Mutating a nanobody against a phage protein

The target was a phage protein with this sequence: MNIMQFKSLLKSMYEETKQNDPIVANVYIEIGWAVNRLLDNNELSPFDDYDRVEEKIMNEINWKKTHIKEC

The starting binder was a nanobody, numbered sequentially along its chain: EVQLVESGGGLVQPGRSLTLSCAASGFTVSTLTMTWYRQAPGKQRELVAFINKGRADYADSVKGRFTISRDNAKNSIYLQMNSLRPEDTALYYCAAYDTKRNPFGSNPDYWGQGTQVTVSS

Predicted structure:
């Protein structure tokens, strides 16, 4: 899937989790912001294949804002 | 107030060329990702081309035939369409992304009204 399709998937996952799992829903929000930063900096293209750039996206996430404790 | 106004659409024969223009107001085109989308009858809108900070890229179906460009002095973007085919027939939209507006924006935040391109013999 390309990056724009991935962003649509993120929105769907957020909508499915926002009421019953707000911590996971917030992870989807932070992934969304990570993708947007990479698009703005030209480190991603809307046409890029998600499978080729998954690691780049994961490395961009601001995990502090996700409130996930990994003790 | 943000406005995008497309122009330059028309009826052309296969193999001919056409240039679309998009004049922007309410923002500077160099500050946002600018795009062209198209929508053929009965189909979903599809991204055709984008330009951001001097990088451009294209859908595989138009690569090598279409070129997006930006003129900062005129606050405008263009789509040069060469070697047009009947399957390029669509309503073409100029659009812009504001990546700071929401985390899930899979669709542009701003759209023009569209300009019709018809490729027919």
């Amino acid at each position: 899937m390309n990056i724009m399709q991935f962003k649509s998937l993120l929105k769907s996952m957020y909508e499915e989790t926002k009421q019953n799992d707000p911590i996971v829903a917030n992870v989807y929000i932070e992934i969304g912001w990570a993708v947007n930063r990479l698009l703005d900096n030209n480190e991603l293209s809307p046409f890029d294949d998600y499978d080729r750039v998954e690691e780049k996206i994961m490395n961009e996430i601001n995990w502090k804002k996700t409130h996930i404790k990994e003790c | 107030e943000v406005q995008l106004v497309e122009s330059g659409g028309g009826l052309v024969q296969p193999g001919r060329s056409l240039t679309l223009s998009c004049a922007a107001s309410g923002f500077t085109v160099s500050t946002l990702t600018m795009t062209w989308y198209r929508q053929a009858p009965g189909k979903q809108r599809e991204l055709v081309a984008f330009i951001n900070k001097g990088r451009a890229d294209y859908a595989d179906s138009v690569k090598g035939r279409f070129t997006i460009s930006r003129d900062n002095a005129k606050n405008s973007i263009y789509l040069q369409m060469n070697s047009l085919r009947p399957e390029d027939t669509a309503l073409y939209y100029c659009a812009a992304y504001d990546t700071k507006r929401n985390p899930f924006g899979s669709n542009p935040d701003y759209w023009g009204q569209g300009t019709q391109v018809t490729v027919s013999s």

All structures and binding effects described here were computed, not measured.

The first candidate changed N to F at position 102 in the binder's CDR3, where the backbone hydrogen-bonded to target N36. Our model suggested that the mutation left recognition about the same, so the starting binder remained the current lead. F102 kept the bond, probably because a backbone contact asks little of the side chain.

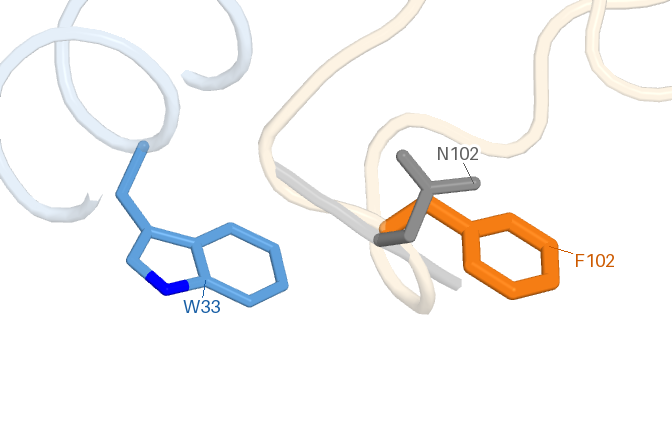
N to F at position 102 near target W33, with the old side chain gray, the new one orange and the target's residues blue. The close-ups each come from a single predicted structure, whose polar contacts are dashed; the description keeps to bonds found in a majority of the models.

Next came G to Y at position 105, a CDR3 glycine whose backbone hydrogen-bonded to target K7. Introduced into this binder, tyrosine was a predicted setback and was dropped. It lay against K7 without that bond, and although new hydrogen bonds formed elsewhere, binder F50 lost contact with target S45 and F47. The bulky ring may have shifted how the nanobody sat.

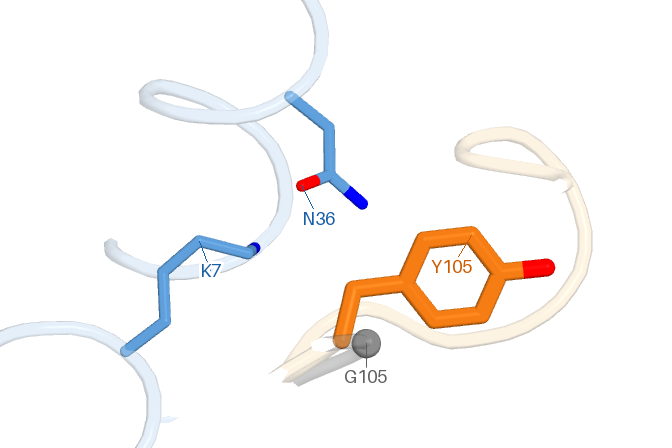
G to Y at position 105, with target K7 and N36.

In CDR2, Y to F at position 58 altered a residue that only grazed target F47. The variant was predicted to bind about as strongly and was not kept. F58 stayed just as peripheral, suggesting that the hydroxyl mattered little. Binder P103 gained a backbone hydrogen bond to target K7 without evident benefit.

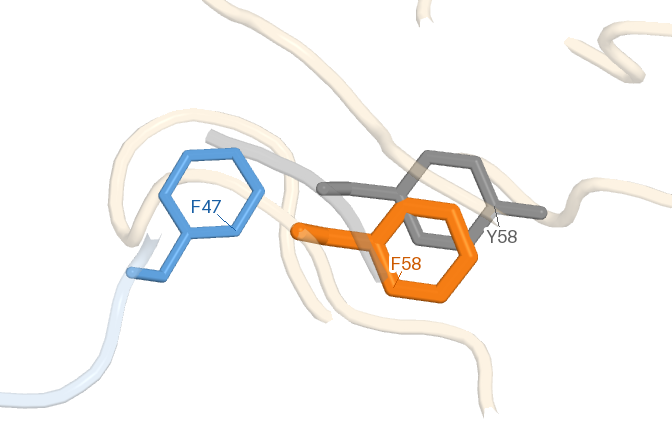
Y to F at position 58, with target F47.

K to V at position 100 replaced a CDR3 lysine that brushed target W33. Taken on its own, it appeared to disfavor binding in the model and was discarded. Valine also brushed W33, but binder F50 lost its packing with target S45 and F47, and binder R55 its hydrogen bond to target N42. The local contacts did not explain these distant losses.

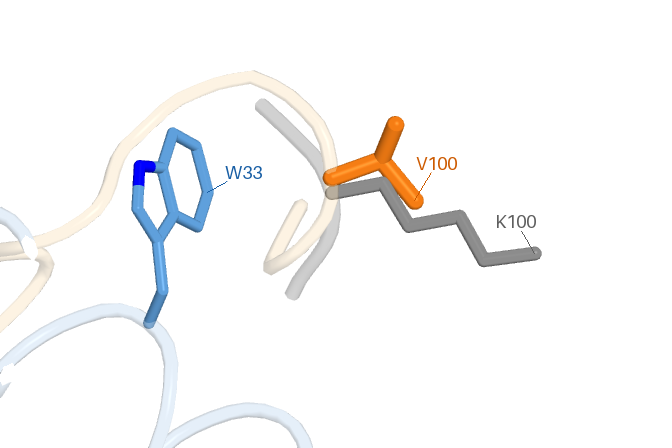
K to V at position 100, with target W33.

In CDR1, T to I at position 33 changed a residue with no lasting target contact. Carrying it, the binder formed a stronger predicted interaction than the current lead and took its place. I33 packed against target L39, while binder K100 gained a salt bridge to target D40 and binder P103 a backbone hydrogen bond to target K7. The larger, nonpolar side chain probably covered a leucine that threonine had left exposed.

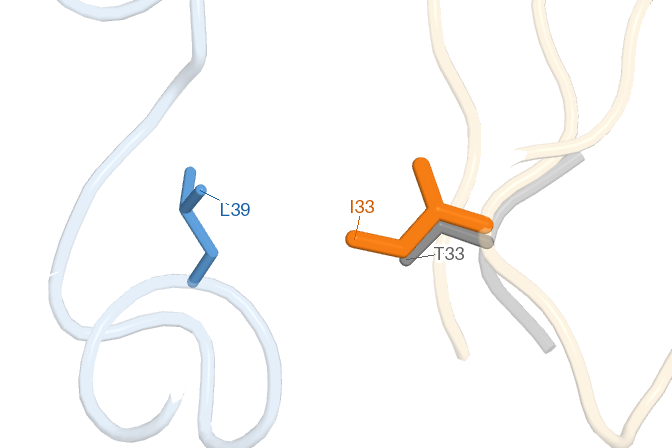
T to I at position 33, with target L39.

R to S at position 55 shortened a CDR2 arginine that hydrogen-bonded to the backbone of target N42 and rested against N42 and S45. Our model suggested little effect on recognition, and arginine stayed. Serine lost the S45 contact but still touched and hydrogen-bonded to N42, so the long, charged side chain seemed dispensable.

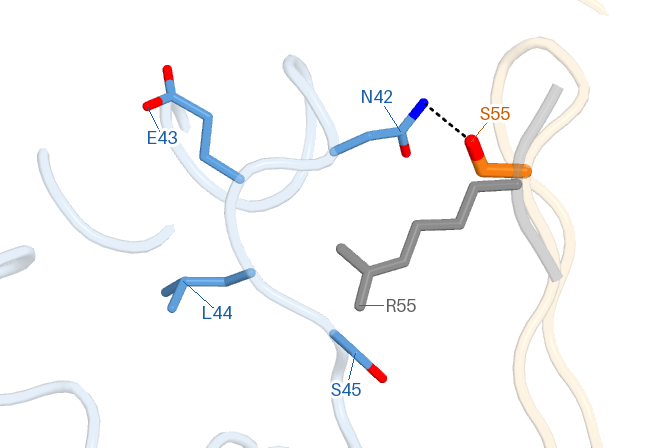
R to S at position 55, with target N42, E43, L44 and S45.

The next candidate combined N to T at position 52 with Y to A at position 58. In CDR2, N52 hydrogen-bonded to target N42 and the backbone of target L39 and D40, while Y58 skimmed target F47. The pair was a computed setback and was rejected. A58 remained marginal, T52 bonded only to N42, and neighboring K53 lost its hydrogen bond and salt bridge to D40, although binder T99 gained a bond there. The broken polar network was the likely cause, but neither mutation was tested alone.

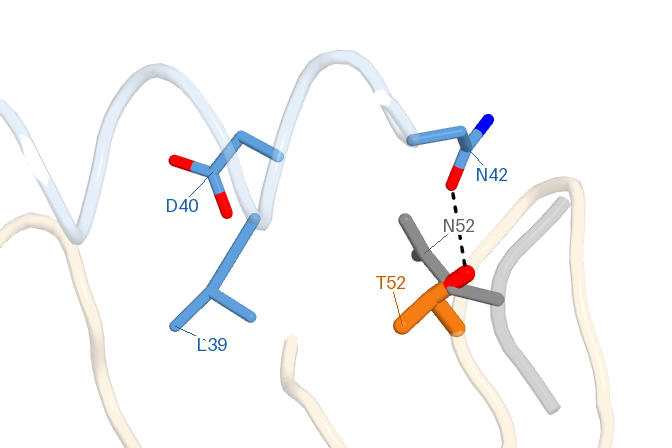
N to T at position 52, with target L39, D40 and N42.

R to A at position 55 again removed the arginine contacting target N42 and S45. This variant was expected to bind about as strongly as the current lead, which stood. Alanine touched N42 without a hydrogen bond, implying that the bond, too, contributed little.

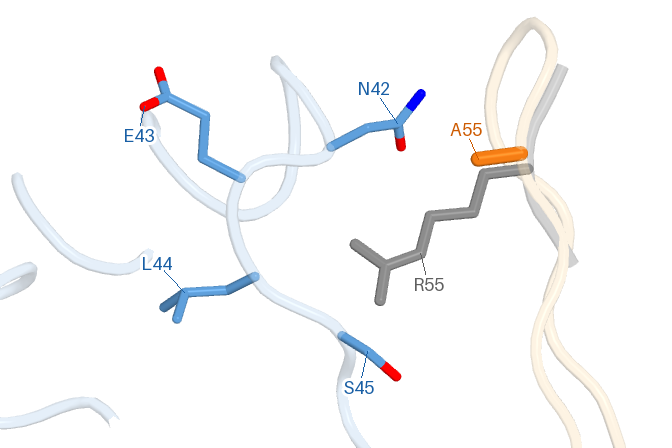
R to A at position 55, with target N42, E43, L44 and S45.

G to S at position 105 changed a glycine that now made only glancing contact with target M4 and K7. On its own, it appeared neutral in the model and was not retained. S105 made a backbone hydrogen bond to K7. A small side chain apparently fitted where tyrosine had been disruptive.

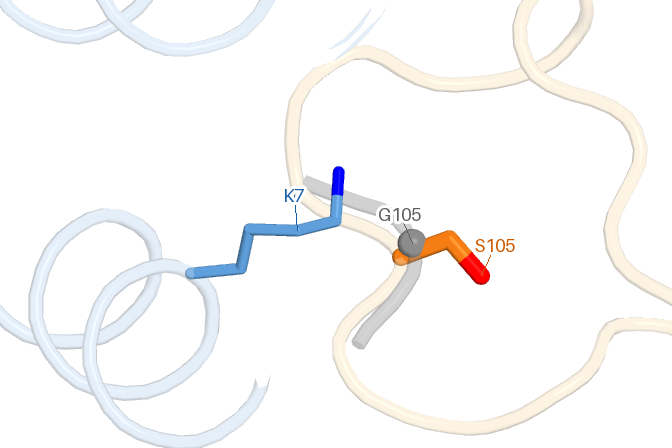
G to S at position 105, with target K7.

Y to W at position 97 enlarged a CDR3 ring resting on target M4. With tryptophan, the predicted interaction roughly matched that of the current lead, so tyrosine stayed. W97 reached target K7 and L39 as well as M4, a reminder that broader contact need not improve predicted binding.

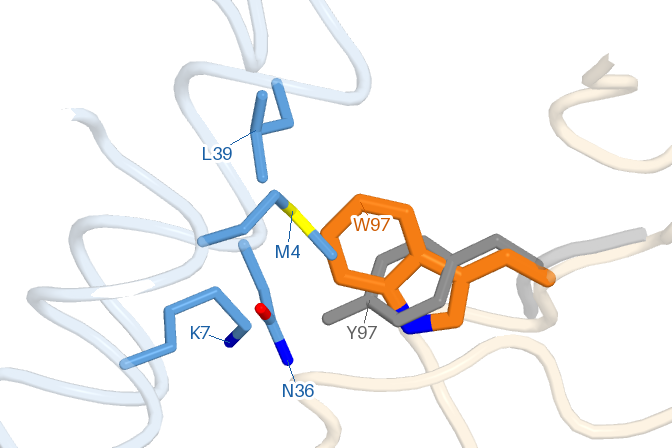
Y to W at position 97, with target M4, K7, N36 and L39.

A to M at position 59 came together with N to L at position 102. The CDR2 alanine touched target F47, and the asparagine's backbone bonded to target N36. Our model suggested essentially unchanged recognition, and neither was kept. Both contacts survived, while binder K100 lost its salt bridge and some packing shifted. Both sites seemed tolerant, though opposing effects could have cancelled.

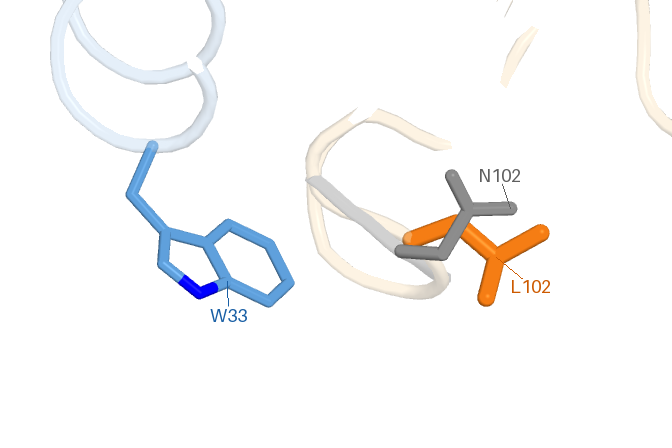
N to L at position 102, with target W33.

P to N at position 103 replaced a CDR3 proline nestled against target I29, G32 and W33, its backbone bonded to target K7. In this binder, the mutation was a predicted setback, and proline stayed. N103 lost those contacts and merely grazed target K11, while nearby hydrogen bonds rearranged. Proline's rigid, nonpolar ring probably both shaped the loop and fitted the helix surface left open by G32.

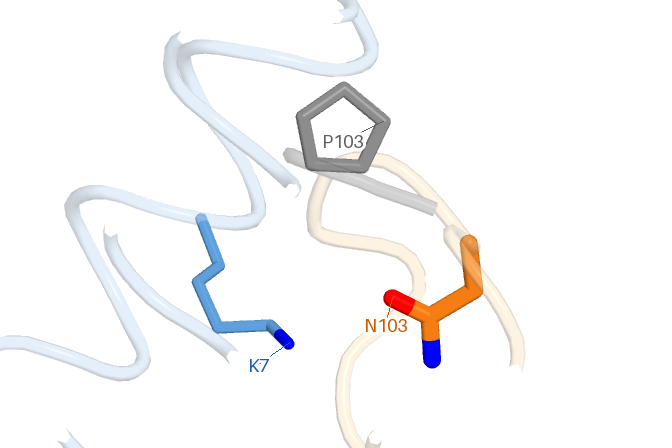
P to N at position 103, with target K7 and the old binder superimposed on the new pose.

A to F at position 59 enlarged the alanine beside target F47. The variant was predicted to bind about as strongly and was set aside. F59 touched only that same residue, suggesting that there was room for bulk but little to gain from it.

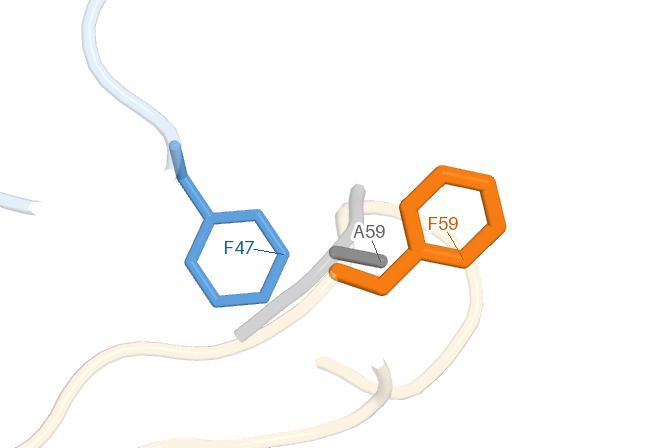
A to F at position 59, with target F47.

K to G at position 100 removed the lysine now paired with target D40. Taken alone, it appeared neutral for computed binding, and lysine stayed. Glycine gave up the salt bridge and only brushed target W33. The earlier valine penalty may therefore have reflected its branched shape more than the missing charge, although that candidate lacked I33.

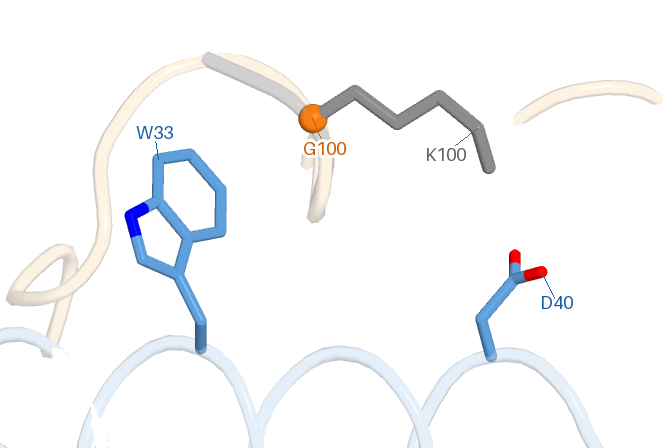
K to G at position 100, with target W33 and D40.

F to L at position 104 changed a CDR3 residue lying among target L10, K11, Y14, Y28 and I29. Carrying leucine, the binder formed a stronger modelled interaction and became the current lead. L104 kept all those contacts except Y28, and binder G105 gained a backbone-to-backbone hydrogen bond with target K7, although binder K100 lost its salt bridge. A smaller hydrophobic group may have let the loop settle better against the helices.

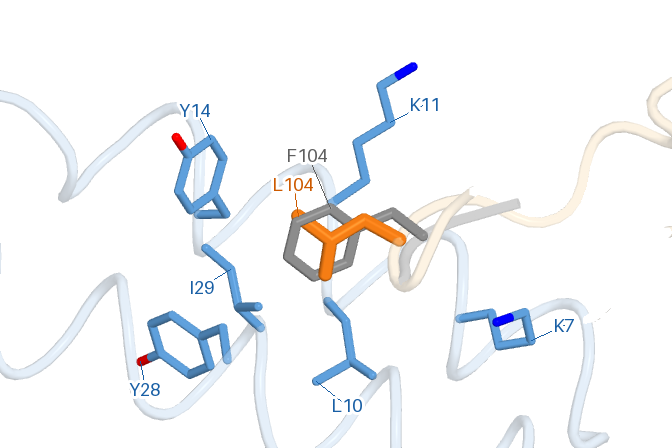
F to L at position 104, with target K7, L10, K11, Y14, Y28 and I29.

N to D at position 102 was then paired with G to E at position 105. The old residues used their backbones to bond to target N36 and K7, respectively. Our model suggested that the pair enhanced recognition, and both entered the current lead. D102 kept the N36 bond, while E105 traded the K7 bond for a salt bridge with target K11. Negative charge plausibly suited this lysine-bearing surface, but neither mutation could be credited separately.

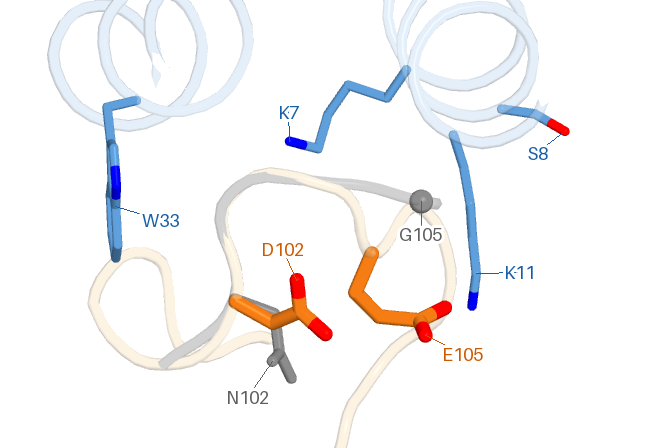
N to D at position 102 and G to E at position 105, with target K7, S8, K11 and W33.

R to T at position 55 replaced the arginine still contacting target N42 and S45. Introduced here, it was a neutral change for predicted binding and was not adopted. Threonine touched and hydrogen-bonded to N42 as serine had, consistent with a permissive position.

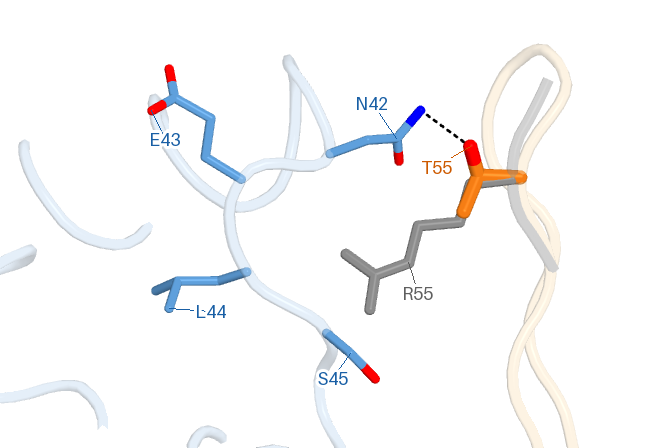
R to T at position 55, with target N42, E43, L44 and S45.

L to F at position 104 restored the original ring where leucine touched target L10, K11, Y14 and I29. The variant was predicted to bind far less strongly, so leucine stayed. Phenylalanine regained target Y28, and binder Y97 and S106 gained hydrogen bonds, but binder E105 lost its salt bridge to K11. The ring may have obstructed that pairing, which would explain why reversing the mutation cost more than making it had gained.

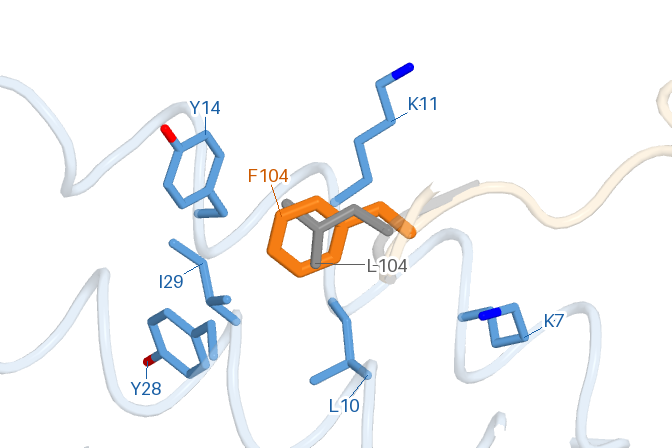
L to F at position 104, with target K7, L10, K11, Y14, Y28 and I29.

Y to Q at position 97 was combined with L to K at position 104, replacing the tyrosine on target M4 and the leucine among target L10, K11, Y14 and I29. Together they appeared to disfavor binding in the model and were rejected. Q97 made only faint contacts, K104 retained just Y14 and I29, and binder D102 and P103 lost their backbone hydrogen bonds. Polar side chains probably suited these hydrophobic contacts poorly, and target K11 may have repelled the new lysine, but the effects were not separated.

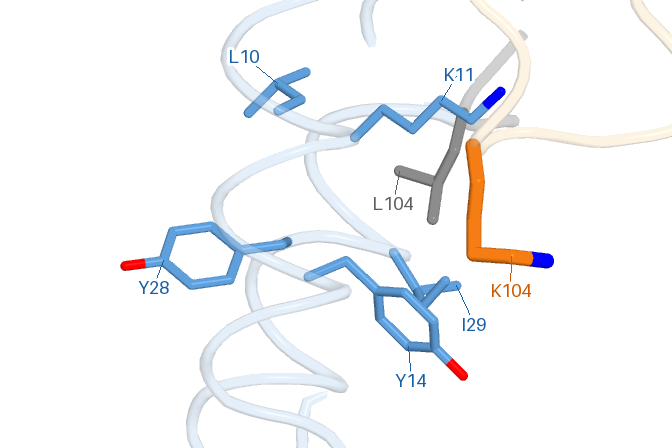
L to K at position 104, with target L10, K11, Y14, Y28 and I29.

The best design carried T to I at position 33, N to D at position 102, F to L at position 104 and G to E at position 105. It was predicted to bind far better than the starting nanobody, with a confidently modelled interface.

Its sequence was: EVQLVESGGGLVQPGRSLTLSCAASGFTVSTLIMTWYRQAPGKQRELVAFINKGRADYADSVKGRFTISRDNAKNSIYLQMNSLRPEDTALYYCAAYDTKRDPLESNPDYWGQGTQVTVSS

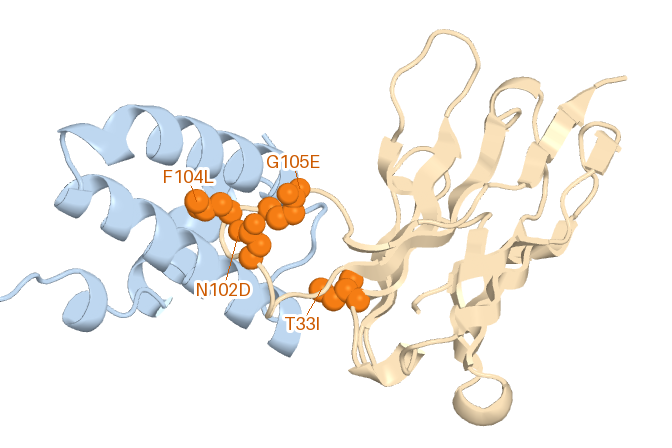
The final complex, with the target pale blue, the binder pale orange and the mutated side chains as orange spheres.

Against the target's helices, the predictions favored well-fitting nonpolar side chains on the binder: isoleucine at 33 for target L39, proline at 103 for target G32 and W33, and leucine at 104 for the patch around target L10, Y14 and I29. They also favored the acidic pair D102 and E105, with the glutamate reaching target K11, and accepted either tyrosine or tryptophan at 97 against target M4. Where the target's helix gave way to a loop, they favored keeping the polar network of binder N52 and K53 with target L39, D40 and N42. Binder L47, F50 and D57 covered target S45 to F47, but were never varied.

Binder positions 55 and 59 tolerated substitution without predicted gain. The predictions argued against aromatic bulk at 104 or 105, especially F104 beside E105, and against valine at 100 or asparagine at 103. They also disfavored the paired mutations that disturbed 52 and 58 or made 97 and 104 more polar.